# Mutations in an antibody Fv against a bacterial DUF2442 domain-containing protein

The target is a bacterial DUF2442 domain-containing protein, with the sequence: MIVPKIKTAVVADQNTLVITFDNGEVKQYNISRLLTNEVFSPLKNQAFFKNVKVEPGGYAVYWNDMIDISEYELWKNGISDNSLNA

The starting Fv, numbered sequentially along each chain, is: VH: EVQLVQSGAEVKKPGASVKVSCKASGYTLTNDTFHWVRQAPGQGLEWIGGILPLADFTYYRRKFQGRVTMTADTSTSTVYMELSSLRSEDTAVYYCARSDFGSSELIRAFVYWGQGTLVTVSS VL: DVQVTQSPSSLSASVGDRVTITCRSSQSLLYSNGRNRLSWYLHKPGKAPQLLIYDASTRASGVPDRFSGSGSGTDFTLTISSLQPEDFATYYCLQSLSLPRTFGQGTKVEIK

Folding the sequences together gives this model.
């Protein structure tokens, strides 16, 4: 099973990432469900959340050595936004 | 060059507290986590916990919860670890450590280490 | 919690020997990018630990090429191809997949 790799990641609002994949797809990912996990709770801090980076090769987005989200999670549970295609 | 410089050795009695500092000289990224690791005599390395100063976030190994507090002063680039209710088993060298956010990628390993702080707990 | 267990606990070797140390994890350390979140450290009394290998097989900057790491998933090996006098030390693996971070118990490499 092969998922597309992450090309870009930006924060759209308090809890939302907008992810562009190398196949051209764009998905929104809401981090709210992760915030109940103690490890992800730092993402509630907006300055920290905005510092998201894409791992070389596009296999994850990350914030530090403890906090990342895989391309599989972003692809599988991200939501396509057809309005972004306009 | 990033260097981690720790405070000096401490001698404490059982029941007391100790606070060890770790000053990062040079530039520290806002996303960095500082980790604390100890080694008791004749024992291996033991991870205690970590602190992410930007988000005021800490995570402690369960055996230390309730006795350890980690804090940071971002204006001086210094992190602290305080261990309370000291026991003789807490005698150890305490290290601070961090990863490297290099220009091209994150290294998820302890690249930079402080010189260590000996804490001796004896009656 | 993810546990890592090293083998052997100690070994005796001579300068020039090939040394292998293993680290076994209770869970796979393989991340989705094909890299393993396992690192190896060298530790001598009175000194800070020194990173040798990260991502299971990548040598840290300045580490001699006689040190190599291999393995994936749950089973990892640190190899010293020709032991030097400065290599007598205790070696640790560390998993960095999850919190808490956990070290192996250590492998002491002693002069024979």
């Amino acid at each position: 099973m092969i998922v597309p790799k992450i090309k870009t990641a930006v924060v759209a609002d308090q809890n939302t990432l907008v992810i562009t994949f190398d196949n051209g797809e764009v998905k929104q990912y809401n981090i709210s469900r992760l915030l109940t996990n103690e490890v992800f709770s730092p993402l509630k801090n907006q300055a920290f959340f905005k510092n998201v980076k894409v791992e070389p090769g596009g296999y994850a987005v990350y914030w530090n050595d403890m906090i990342d989200i895989s391309e599989y999670e972003l692809w599988k549970n991200g939501i396509s936004d057809n309005s972004l295609n306009a | 060059e990033v260097q981690l410089v720790q405070s000096g050795a401490e001698v404490k009695k059982p029941g007391a507290s100790v606070k060890v500092s770790c000053k990062a000289s040079g530039y520290t990224l806002t996303n960095d986590t500082f980790h604390w690791v100890r080694q008791a005599p004749g024992q291996g390395l033991e991870w205690i916990g970590g602190i992410l100063p930007l988000a005021d976030f800490t995570y402690y190994r369960r055996k230390f919860q309730g006795r350890v507090t980690m804090t940071a002063d971002t204006s001086t680039s210094t992190v602290y670890m305080e261990l309370s209710s000291l026991r003789s088993e807490d005698t150890a060298v305490y290290y601070c450590a961090r990863s490297d956010f290099g220009s091209s990628e994150l290294i998820r390993a302890f690249v930079y280490w402080g010189q260590g702080t000996l804490v001796t707990v004896s009656s | 919690d993810v546990q890592v267990t090293q083998s052997p606990s100690s070994l005796s070797a001579s300068v020039g020997d090939r040394v292998t140390i293993t680290c076994r994890s209770s869970q796979s350390l393989l991340y989705s990018n094909g890299r393993n979140r396992l690192s190896w450290y060298l530790h001598k009394p009175g000194k800070a630990p020194q990173l040798l290998i990260y991502d299971a097989s990548t040598r840290a900057s300045g580490v001699p090429d006689r040190f190599s790491g291999s393995g994936s998933g749950t089973d990892f090996t640190l190899t010293i191809s020709s032991l030097q006098p400065e290599d007598f030390a205790t070696y640790y693996c560390l998993q960095s997949l999850s919190l808490p971070r956990t070290f192996g118990q250590g492998t002491k490499v002693e002069i024979k």

All structures and binding effects described here are inferred by computation, and none has been measured.

## Heavy-chain Thr33 to Val

Mutating heavy-chain Thr33 to Val improves the modelled interface. The threonine hydrogen-bonds to target Asn64 and lies against target Met66, whereas valine packs against both. The two side chains are similar in shape, so replacing a hydroxyl with a methyl probably suits the nonpolar methionine. This variant becomes the reference, on which mutations are made and judged until a better variant replaces it.

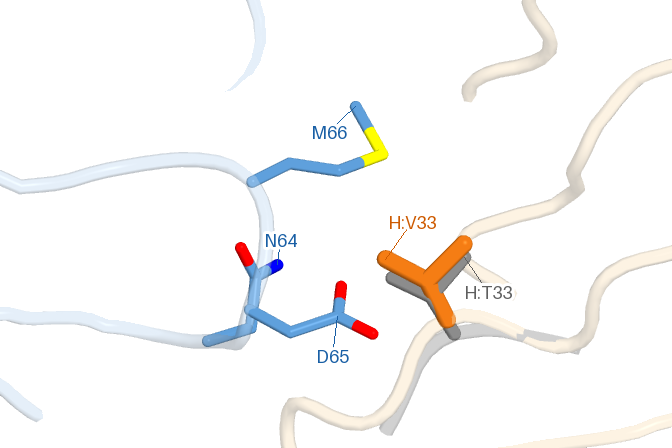
Heavy-chain Thr33 (old side chain, gray) to Val (new, orange), with target Asn64, Asp65 and Met66 (blue). The close-ups each come from a single predicted structure, whose polar contacts are dashed; the text goes by what most predictions agree on, which may be fewer bonds.

## Heavy-chain Arg108 to Trp

With heavy-chain Arg108 changed to Trp, the Fv is predicted to bind more weakly. This CDR-H3 arginine forms salt bridges with target Glu55 and Asp68. Tryptophan rests against target Asp65 and Asp68 but offers these acids no countercharge, which likely explains the loss.

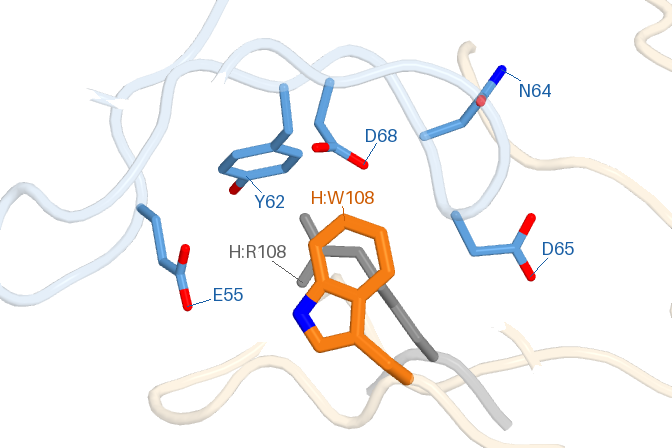
Heavy-chain Arg108 to Trp, with target Glu55, Asp65 and Asp68.

## Heavy-chain Ala55 to Val; light-chain Asn33 to Thr

Pairing heavy-chain Ala55 to Val with light-chain Asn33 to Thr improves the modelled interface. Valine brings more nonpolar surface to the same target residues, Pro42, Asn45 and Phe48. Threonine exchanges contact with target Tyr59 for a hydrogen bond to target Glu71, while light-chain Arg35 gains contact with that tyrosine and a salt bridge to target Glu55. Either mutation could be responsible, and both enter the reference.

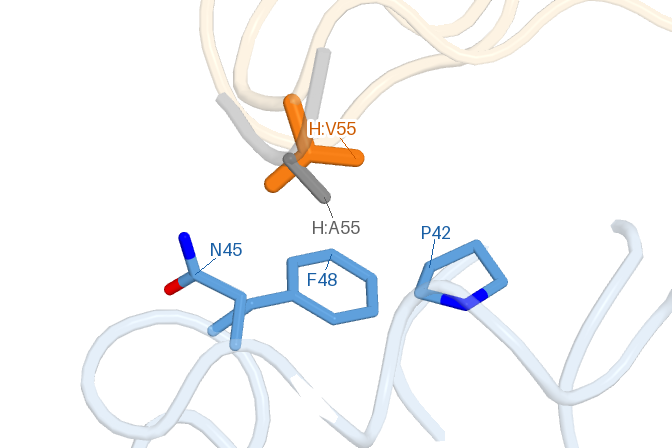
Heavy-chain Ala55 to Val, with target Pro42, Asn45 and Phe48.

## Heavy-chain Val33 to Ala and Leu52 to Val; light-chain Tyr31 to Phe

Heavy-chain Val33 to Ala and Leu52 to Val, with light-chain Tyr31 to Phe, leave predicted binding about the same. The smaller heavy-chain residues give up packing against target Asn64, Pro42 and Phe48. Phenylalanine lacks the tyrosine's hydrogen bond to target Glu55 but settles against target Asp68, Ile69 and Ser70. Losses and gains may cancel, and the reference stands.

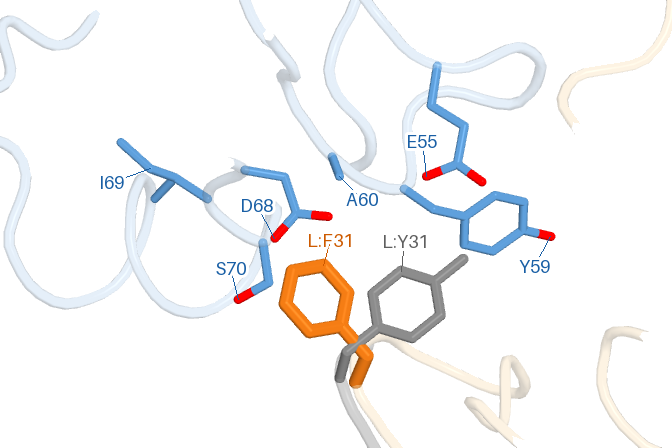
Light-chain Tyr31 to Phe, with target Glu55, Asp68, Ile69 and Ser70.

## Heavy-chain Phe57 to Tyr and Tyr59 to Gly; light-chain Ser32 to Trp

When heavy-chain Phe57 to Tyr and Tyr59 to Gly accompany light-chain Ser32 to Trp, the modelled interface deteriorates sharply. The original CDR-H2 rings cover target Glu38, Val39, Pro42 and Met66, but their replacements hold only the proline. Tryptophan meets target Ser70 and Tyr72, losing the serine's hydrogen bond to target Glu71. Both lost packing and lost polar contacts may contribute.

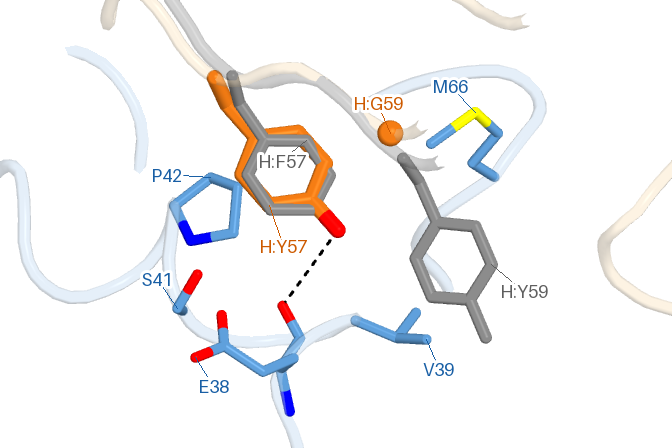
Heavy-chain Phe57 to Tyr and Tyr59 to Gly, with target Glu38, Val39, Pro42 and Met66.

## Heavy-chain Ser99 to Arg

The heavy-chain Ser99 to Arg variant is predicted to bind more weakly. Serine hydrogen-bonds to target Asp65, while arginine touches it without forming a salt bridge. Heavy-chain Phe101 also loses contact with target Asn64, suggesting that the long side chain crowds this site despite its complementary charge.

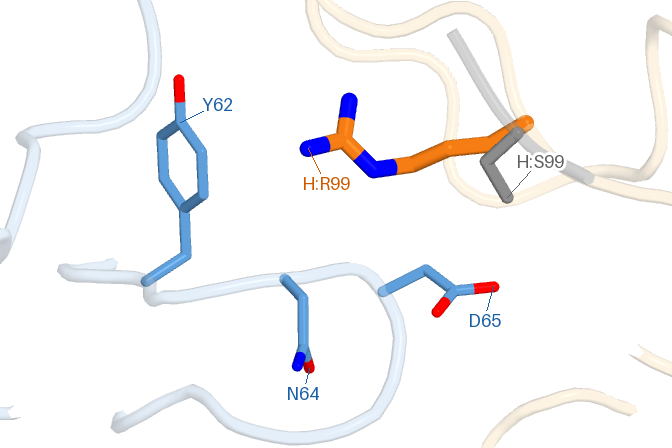
Heavy-chain Ser99 to Arg, with target Tyr62, Asn64 and Asp65.

## Heavy-chain Asn31 to Tyr, Ser99 to Ala and Phe101 to Ile

With heavy-chain Asn31 to Tyr, Ser99 to Ala and Phe101 to Ile, the Fv is predicted to bind more tightly. Tyrosine keeps the contact with target Phe48 and the backbone hydrogen bond to target Asn64, and also reaches target Asn51. Alanine still touches target Asp65 without hydrogen-bonding, and isoleucine retains target Asn64 and Asp65 but not Tyr62. Broader packing by the new ring is a plausible cause, though no mutation is isolated. All three join the reference.

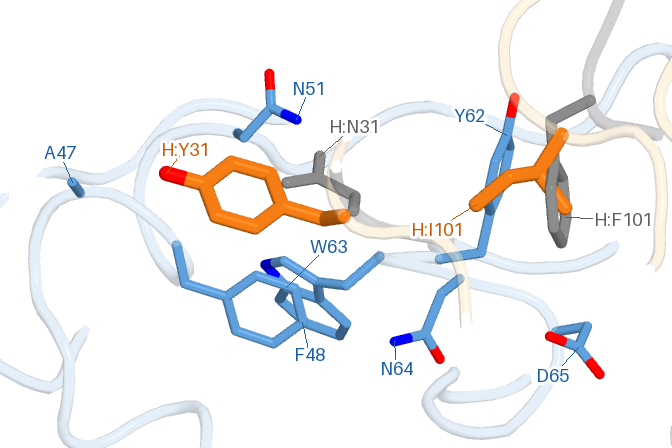
Heavy-chain Asn31 to Tyr and Phe101 to Ile, with target Phe48, Asn51, Tyr62, Asn64 and Asp65.

## Light-chain Tyr31 to Val

On mutation of light-chain Tyr31 to Val, the modelled interface deteriorates. Tyrosine both packs against and hydrogen-bonds to target Glu55, whereas valine makes no lasting contact. Because phenylalanine is tolerated here in combination with other mutations, the ring's reach may matter more than its hydroxyl.

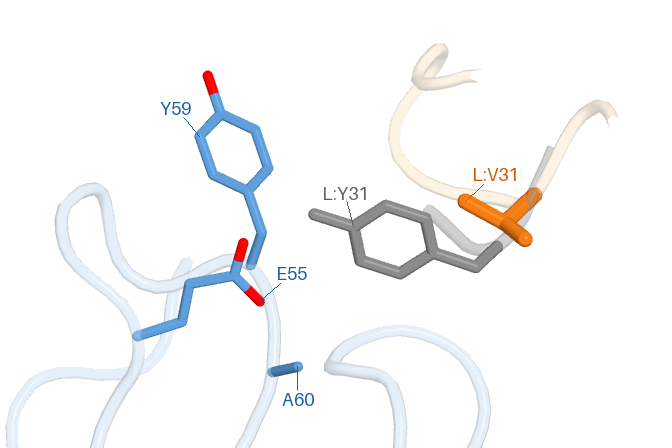
Light-chain Tyr31 to Val, with target Glu55, Tyr59 and Ala60.

## Heavy-chain Ile101 to Thr; light-chain Arg35 to Ala and Arg37 to Lys

A variant combining heavy-chain Ile101 to Thr with light-chain Arg35 to Ala and Arg37 to Lys is predicted to bind more weakly. All three positions disengage, removing packing against target Asn64 and Asp65 and salt bridges to target Glu55 and Asp68. Heavy-chain Arg108 loses its bridge to that glutamate too. The costs of lost packing and lost charge pairing cannot be separated.

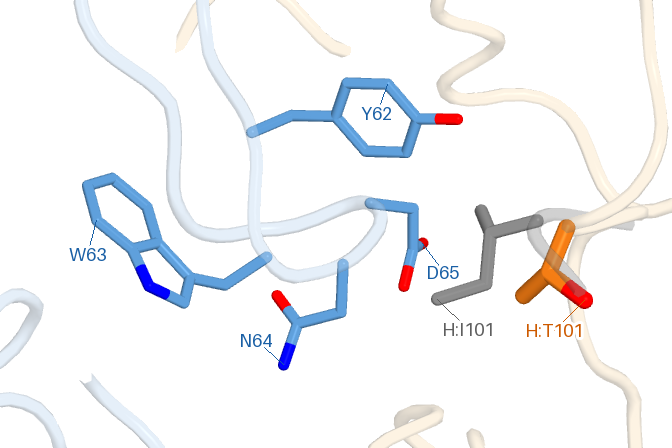
Heavy-chain Ile101 to Thr, with target Tyr62, Asn64 and Asp65.

## Heavy-chain Phe57 to Val

Changing heavy-chain Phe57 to Val has little effect on predicted binding. Valine keeps contact with target Pro42 but not Glu38 or Met66. Heavy-chain Tyr59 may compensate, since it now reaches the methionine and hydrogen-bonds to the backbone of target Val39. The reference keeps phenylalanine.

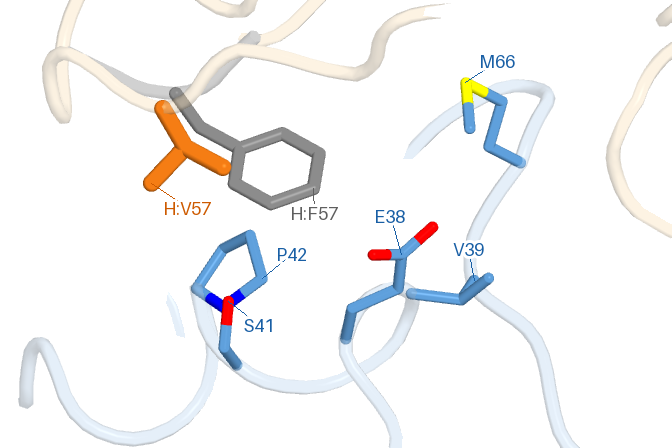
Heavy-chain Phe57 to Val, with target Glu38, Val39, Pro42 and Met66.

## Light-chain Arg35 to Pro

The light-chain Arg35 to Pro variant is predicted to bind about as tightly as the reference. Proline preserves contact with target Tyr59 but loses the salt bridge to target Glu55. New hydrogen bonds from light-chain Thr33 to target Lys5 and Glu71 may offset this. The mutation is not retained.

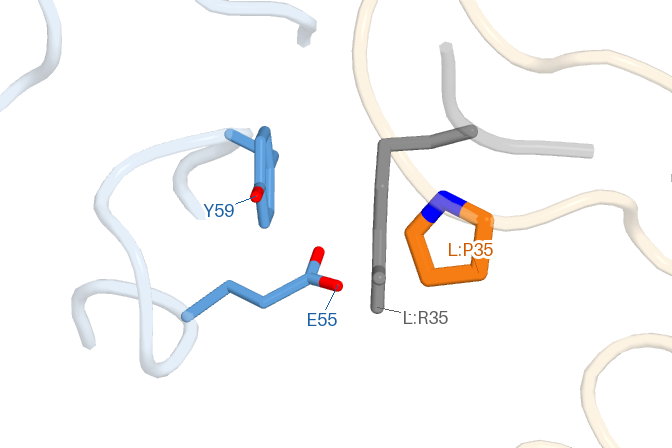
Light-chain Arg35 to Pro, with target Glu55 and Tyr59.

## Heavy-chain Tyr59 to Asn and Arg108 to His; light-chain Ser32 to Leu

With heavy-chain Tyr59 to Asn and Arg108 to His, plus light-chain Ser32 to Leu, the modelled interface deteriorates greatly. Asparagine loses the ring's contacts with target Glu38 and Val39. Histidine, shorter than arginine and mostly neutral, replaces the salt bridges with a hydrogen bond to target Glu55. Leucine cannot make the serine's hydrogen bond to target Glu71. These losses may add up.

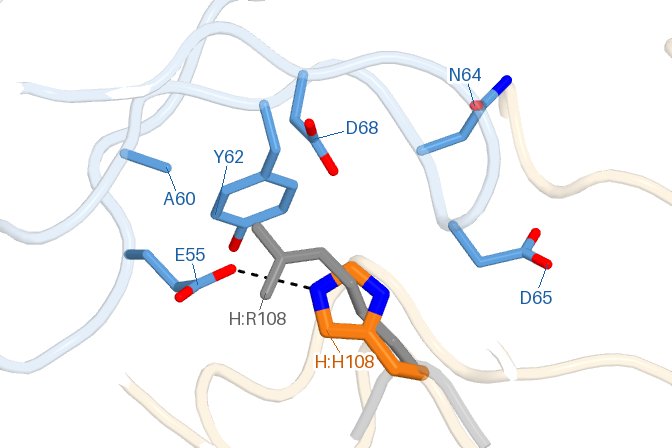
Heavy-chain Arg108 to His, with target Glu55, Asp65 and Asp68.

## Heavy-chain Arg108 to Asn; light-chain Thr33 to Asn

Heavy-chain Arg108 to Asn and light-chain Thr33 to Asn give a variant predicted to bind far more weakly. The heavy-chain asparagine hydrogen-bonds to the backbone of target Asp65, probably a poor substitute for salt bridges to target Glu55 and Asp68. The light-chain reversion turns a glancing contact with target Tyr59 into packing, while neighboring light-chain Ser32 loses its hydrogen bond to target Glu71.

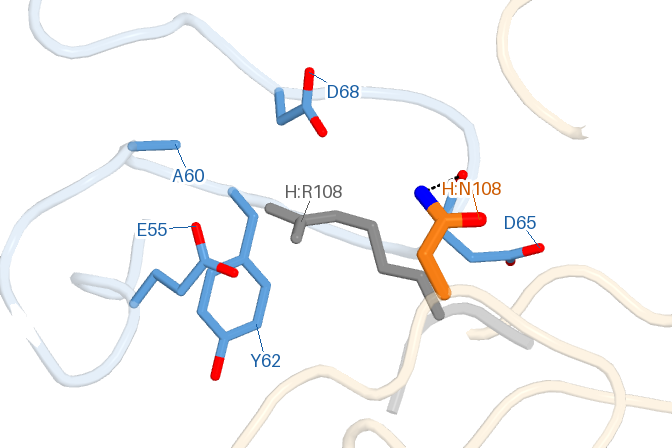
Heavy-chain Arg108 to Asn, with target Glu55, Asp65 and Asp68.

## Light-chain Arg37 to Asn

Mutating light-chain Arg37 to Asn leaves predicted binding essentially unchanged. The salt bridge to target Asp68 disappears, but light-chain Arg35 forms one in its place. Either of these arginines thus appears replaceable while the other remains. The reference keeps both.

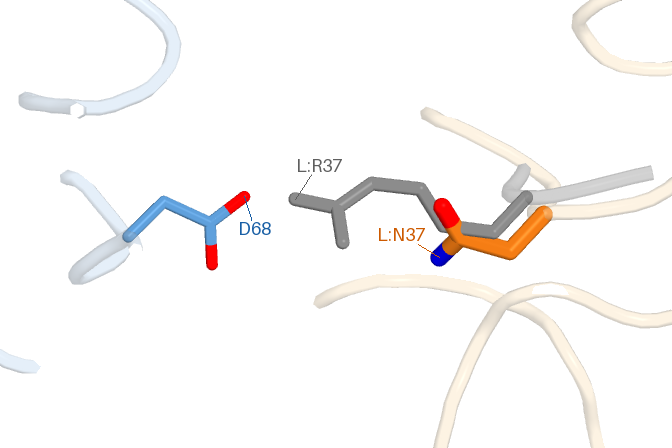
Light-chain Arg37 to Asn, with target Asp68.

## Heavy-chain Tyr31 to Asp and Arg108 to Tyr; light-chain Arg35 to Ile

When heavy-chain Tyr31 to Asp and Arg108 to Tyr are combined with light-chain Arg35 to Ile, the modelled interface deteriorates. Aspartate gains a salt bridge to target Lys53 and a hydrogen bond to target Asn51, and the new tyrosine hydrogen-bonds to target Asp68. These gains seem insufficient to replace the arginines' salt bridges to target Glu55 and Asp68.

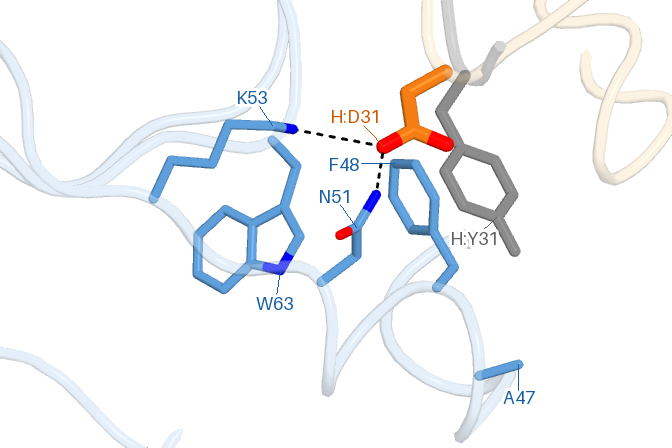
Heavy-chain Tyr31 to Asp, with target Phe48, Asn51 and Lys53.

## Heavy-chain Arg108 to Asn; light-chain Ser32 to Thr and Arg35 to Leu

An Fv carrying heavy-chain Arg108 to Asn with light-chain Ser32 to Thr and Arg35 to Leu is predicted to bind more weakly. Asparagine again bonds to the backbone of target Asp65, threonine touches target Glu71 without a hydrogen bond, and leucine stays against target Tyr59. Both arginines' salt bridges are gone, which again points to lost charge pairing.

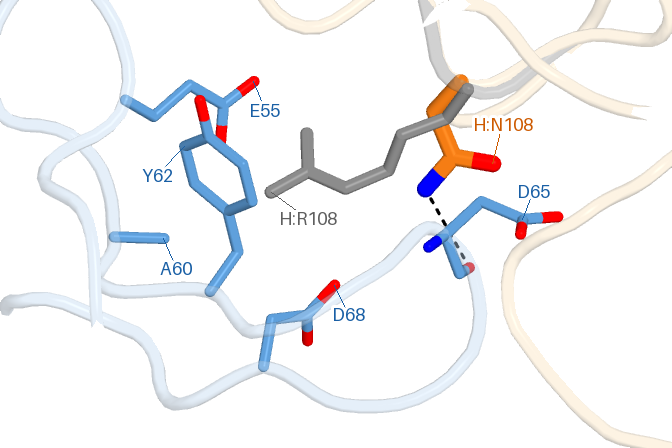
Heavy-chain Arg108 to Asn, with target Glu55, Tyr62, Asp65 and Asp68.

## Heavy-chain Tyr31 to Phe and Val33 to His; light-chain Arg35 to Tyr

With heavy-chain Tyr31 to Phe and Val33 to His, plus light-chain Arg35 to Tyr, the modelled interface deteriorates severely. Phenylalanine keeps its predecessor's contacts, and histidine hydrogen-bonds to target Asn64 while still touching target Met66. The light-chain salt bridge to target Glu55 is lost, but the proline variant tolerates that. The contacts do not explain so large a decline, although a bulky, polar histidine may fit poorly beside the methionine.

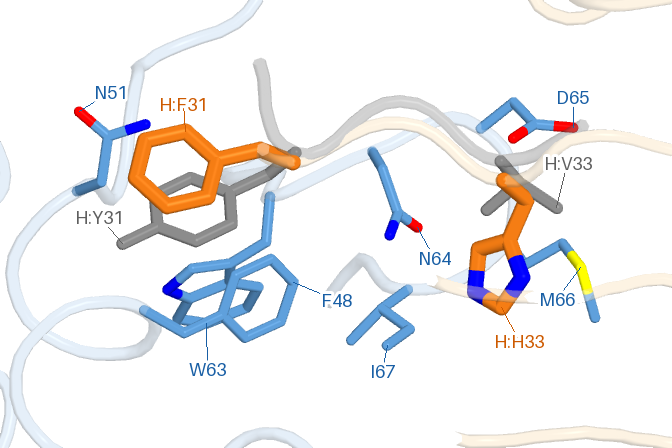
Heavy-chain Tyr31 to Phe and Val33 to His, with target Phe48, Asn51, Asn64 and Met66.

## The final design

The best design carries heavy-chain Asn31 to Tyr, Thr33 to Val, Ala55 to Val, Ser99 to Ala and Phe101 to Ile, together with light-chain Asn33 to Thr. It is predicted to bind far more tightly than the starting Fv, and its interface is modelled with confidence.

Its sequence is: VH: EVQLVQSGAEVKKPGASVKVSCKASGYTLTYDVFHWVRQAPGQGLEWIGGILPLVDFTYYRRKFQGRVTMTADTSTSTVYMELSSLRSEDTAVYYCARADIGSSELIRAFVYWGQGTLVTVSS VL: DVQVTQSPSSLSASVGDRVTITCRSSQSLLYSTGRNRLSWYLHKPGKAPQLLIYDASTRASGVPDRFSGSGSGTDFTLTISSLQPEDFATYYCLQSLSLPRTFGQGTKVEIK

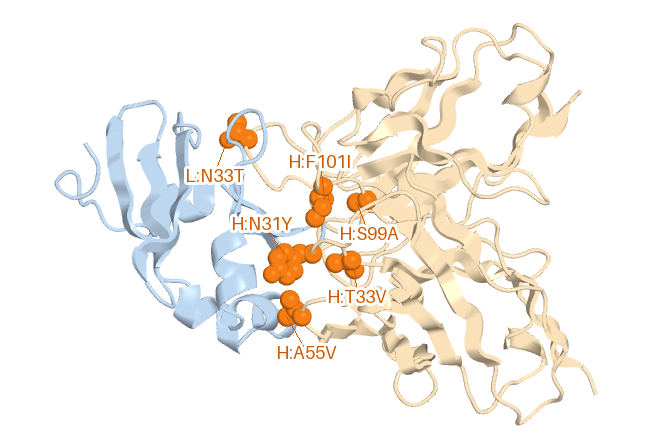
The final complex, with the target pale blue, the Fv pale orange and the side chains that differ from the start as orange spheres.

## What this target wants from a binder

The predictions most consistently favor a long, positive side chain facing target Glu55 and Asp68. Heavy-chain Arg108 supplies it, and every variant replacing it fares worse, although only tryptophan is tested alone. Light-chain Arg35 and Arg37 support it and appear individually replaceable. Nearby, the models favor an aromatic ring at light-chain position 31, and serine at light-chain position 32 to hydrogen-bond with target Glu71, though that serine is only ever changed alongside other residues.

Around target Val39, Pro42, Phe48 and Met66, the predictions favor nonpolar and aromatic packing, provided by heavy-chain Tyr31, Val33, Leu52, Val55, Phe57 and Tyr59. Valine at heavy-chain position 33 is the only gain shown in isolation, and heavy-chain position 57 tolerates valine in place of its ring. Beside target Asp65, a small residue suits heavy-chain position 99, with a hydrophobic one at heavy-chain position 101.

The models argue against trading the central salt bridges for neutral contacts, placing arginine at heavy-chain position 99, or shrinking light-chain Tyr31 to valine. Less directly, they also disfavor removing the ring of heavy-chain Tyr59, replacing light-chain Arg35 and Arg37 together, or putting histidine at heavy-chain position 33.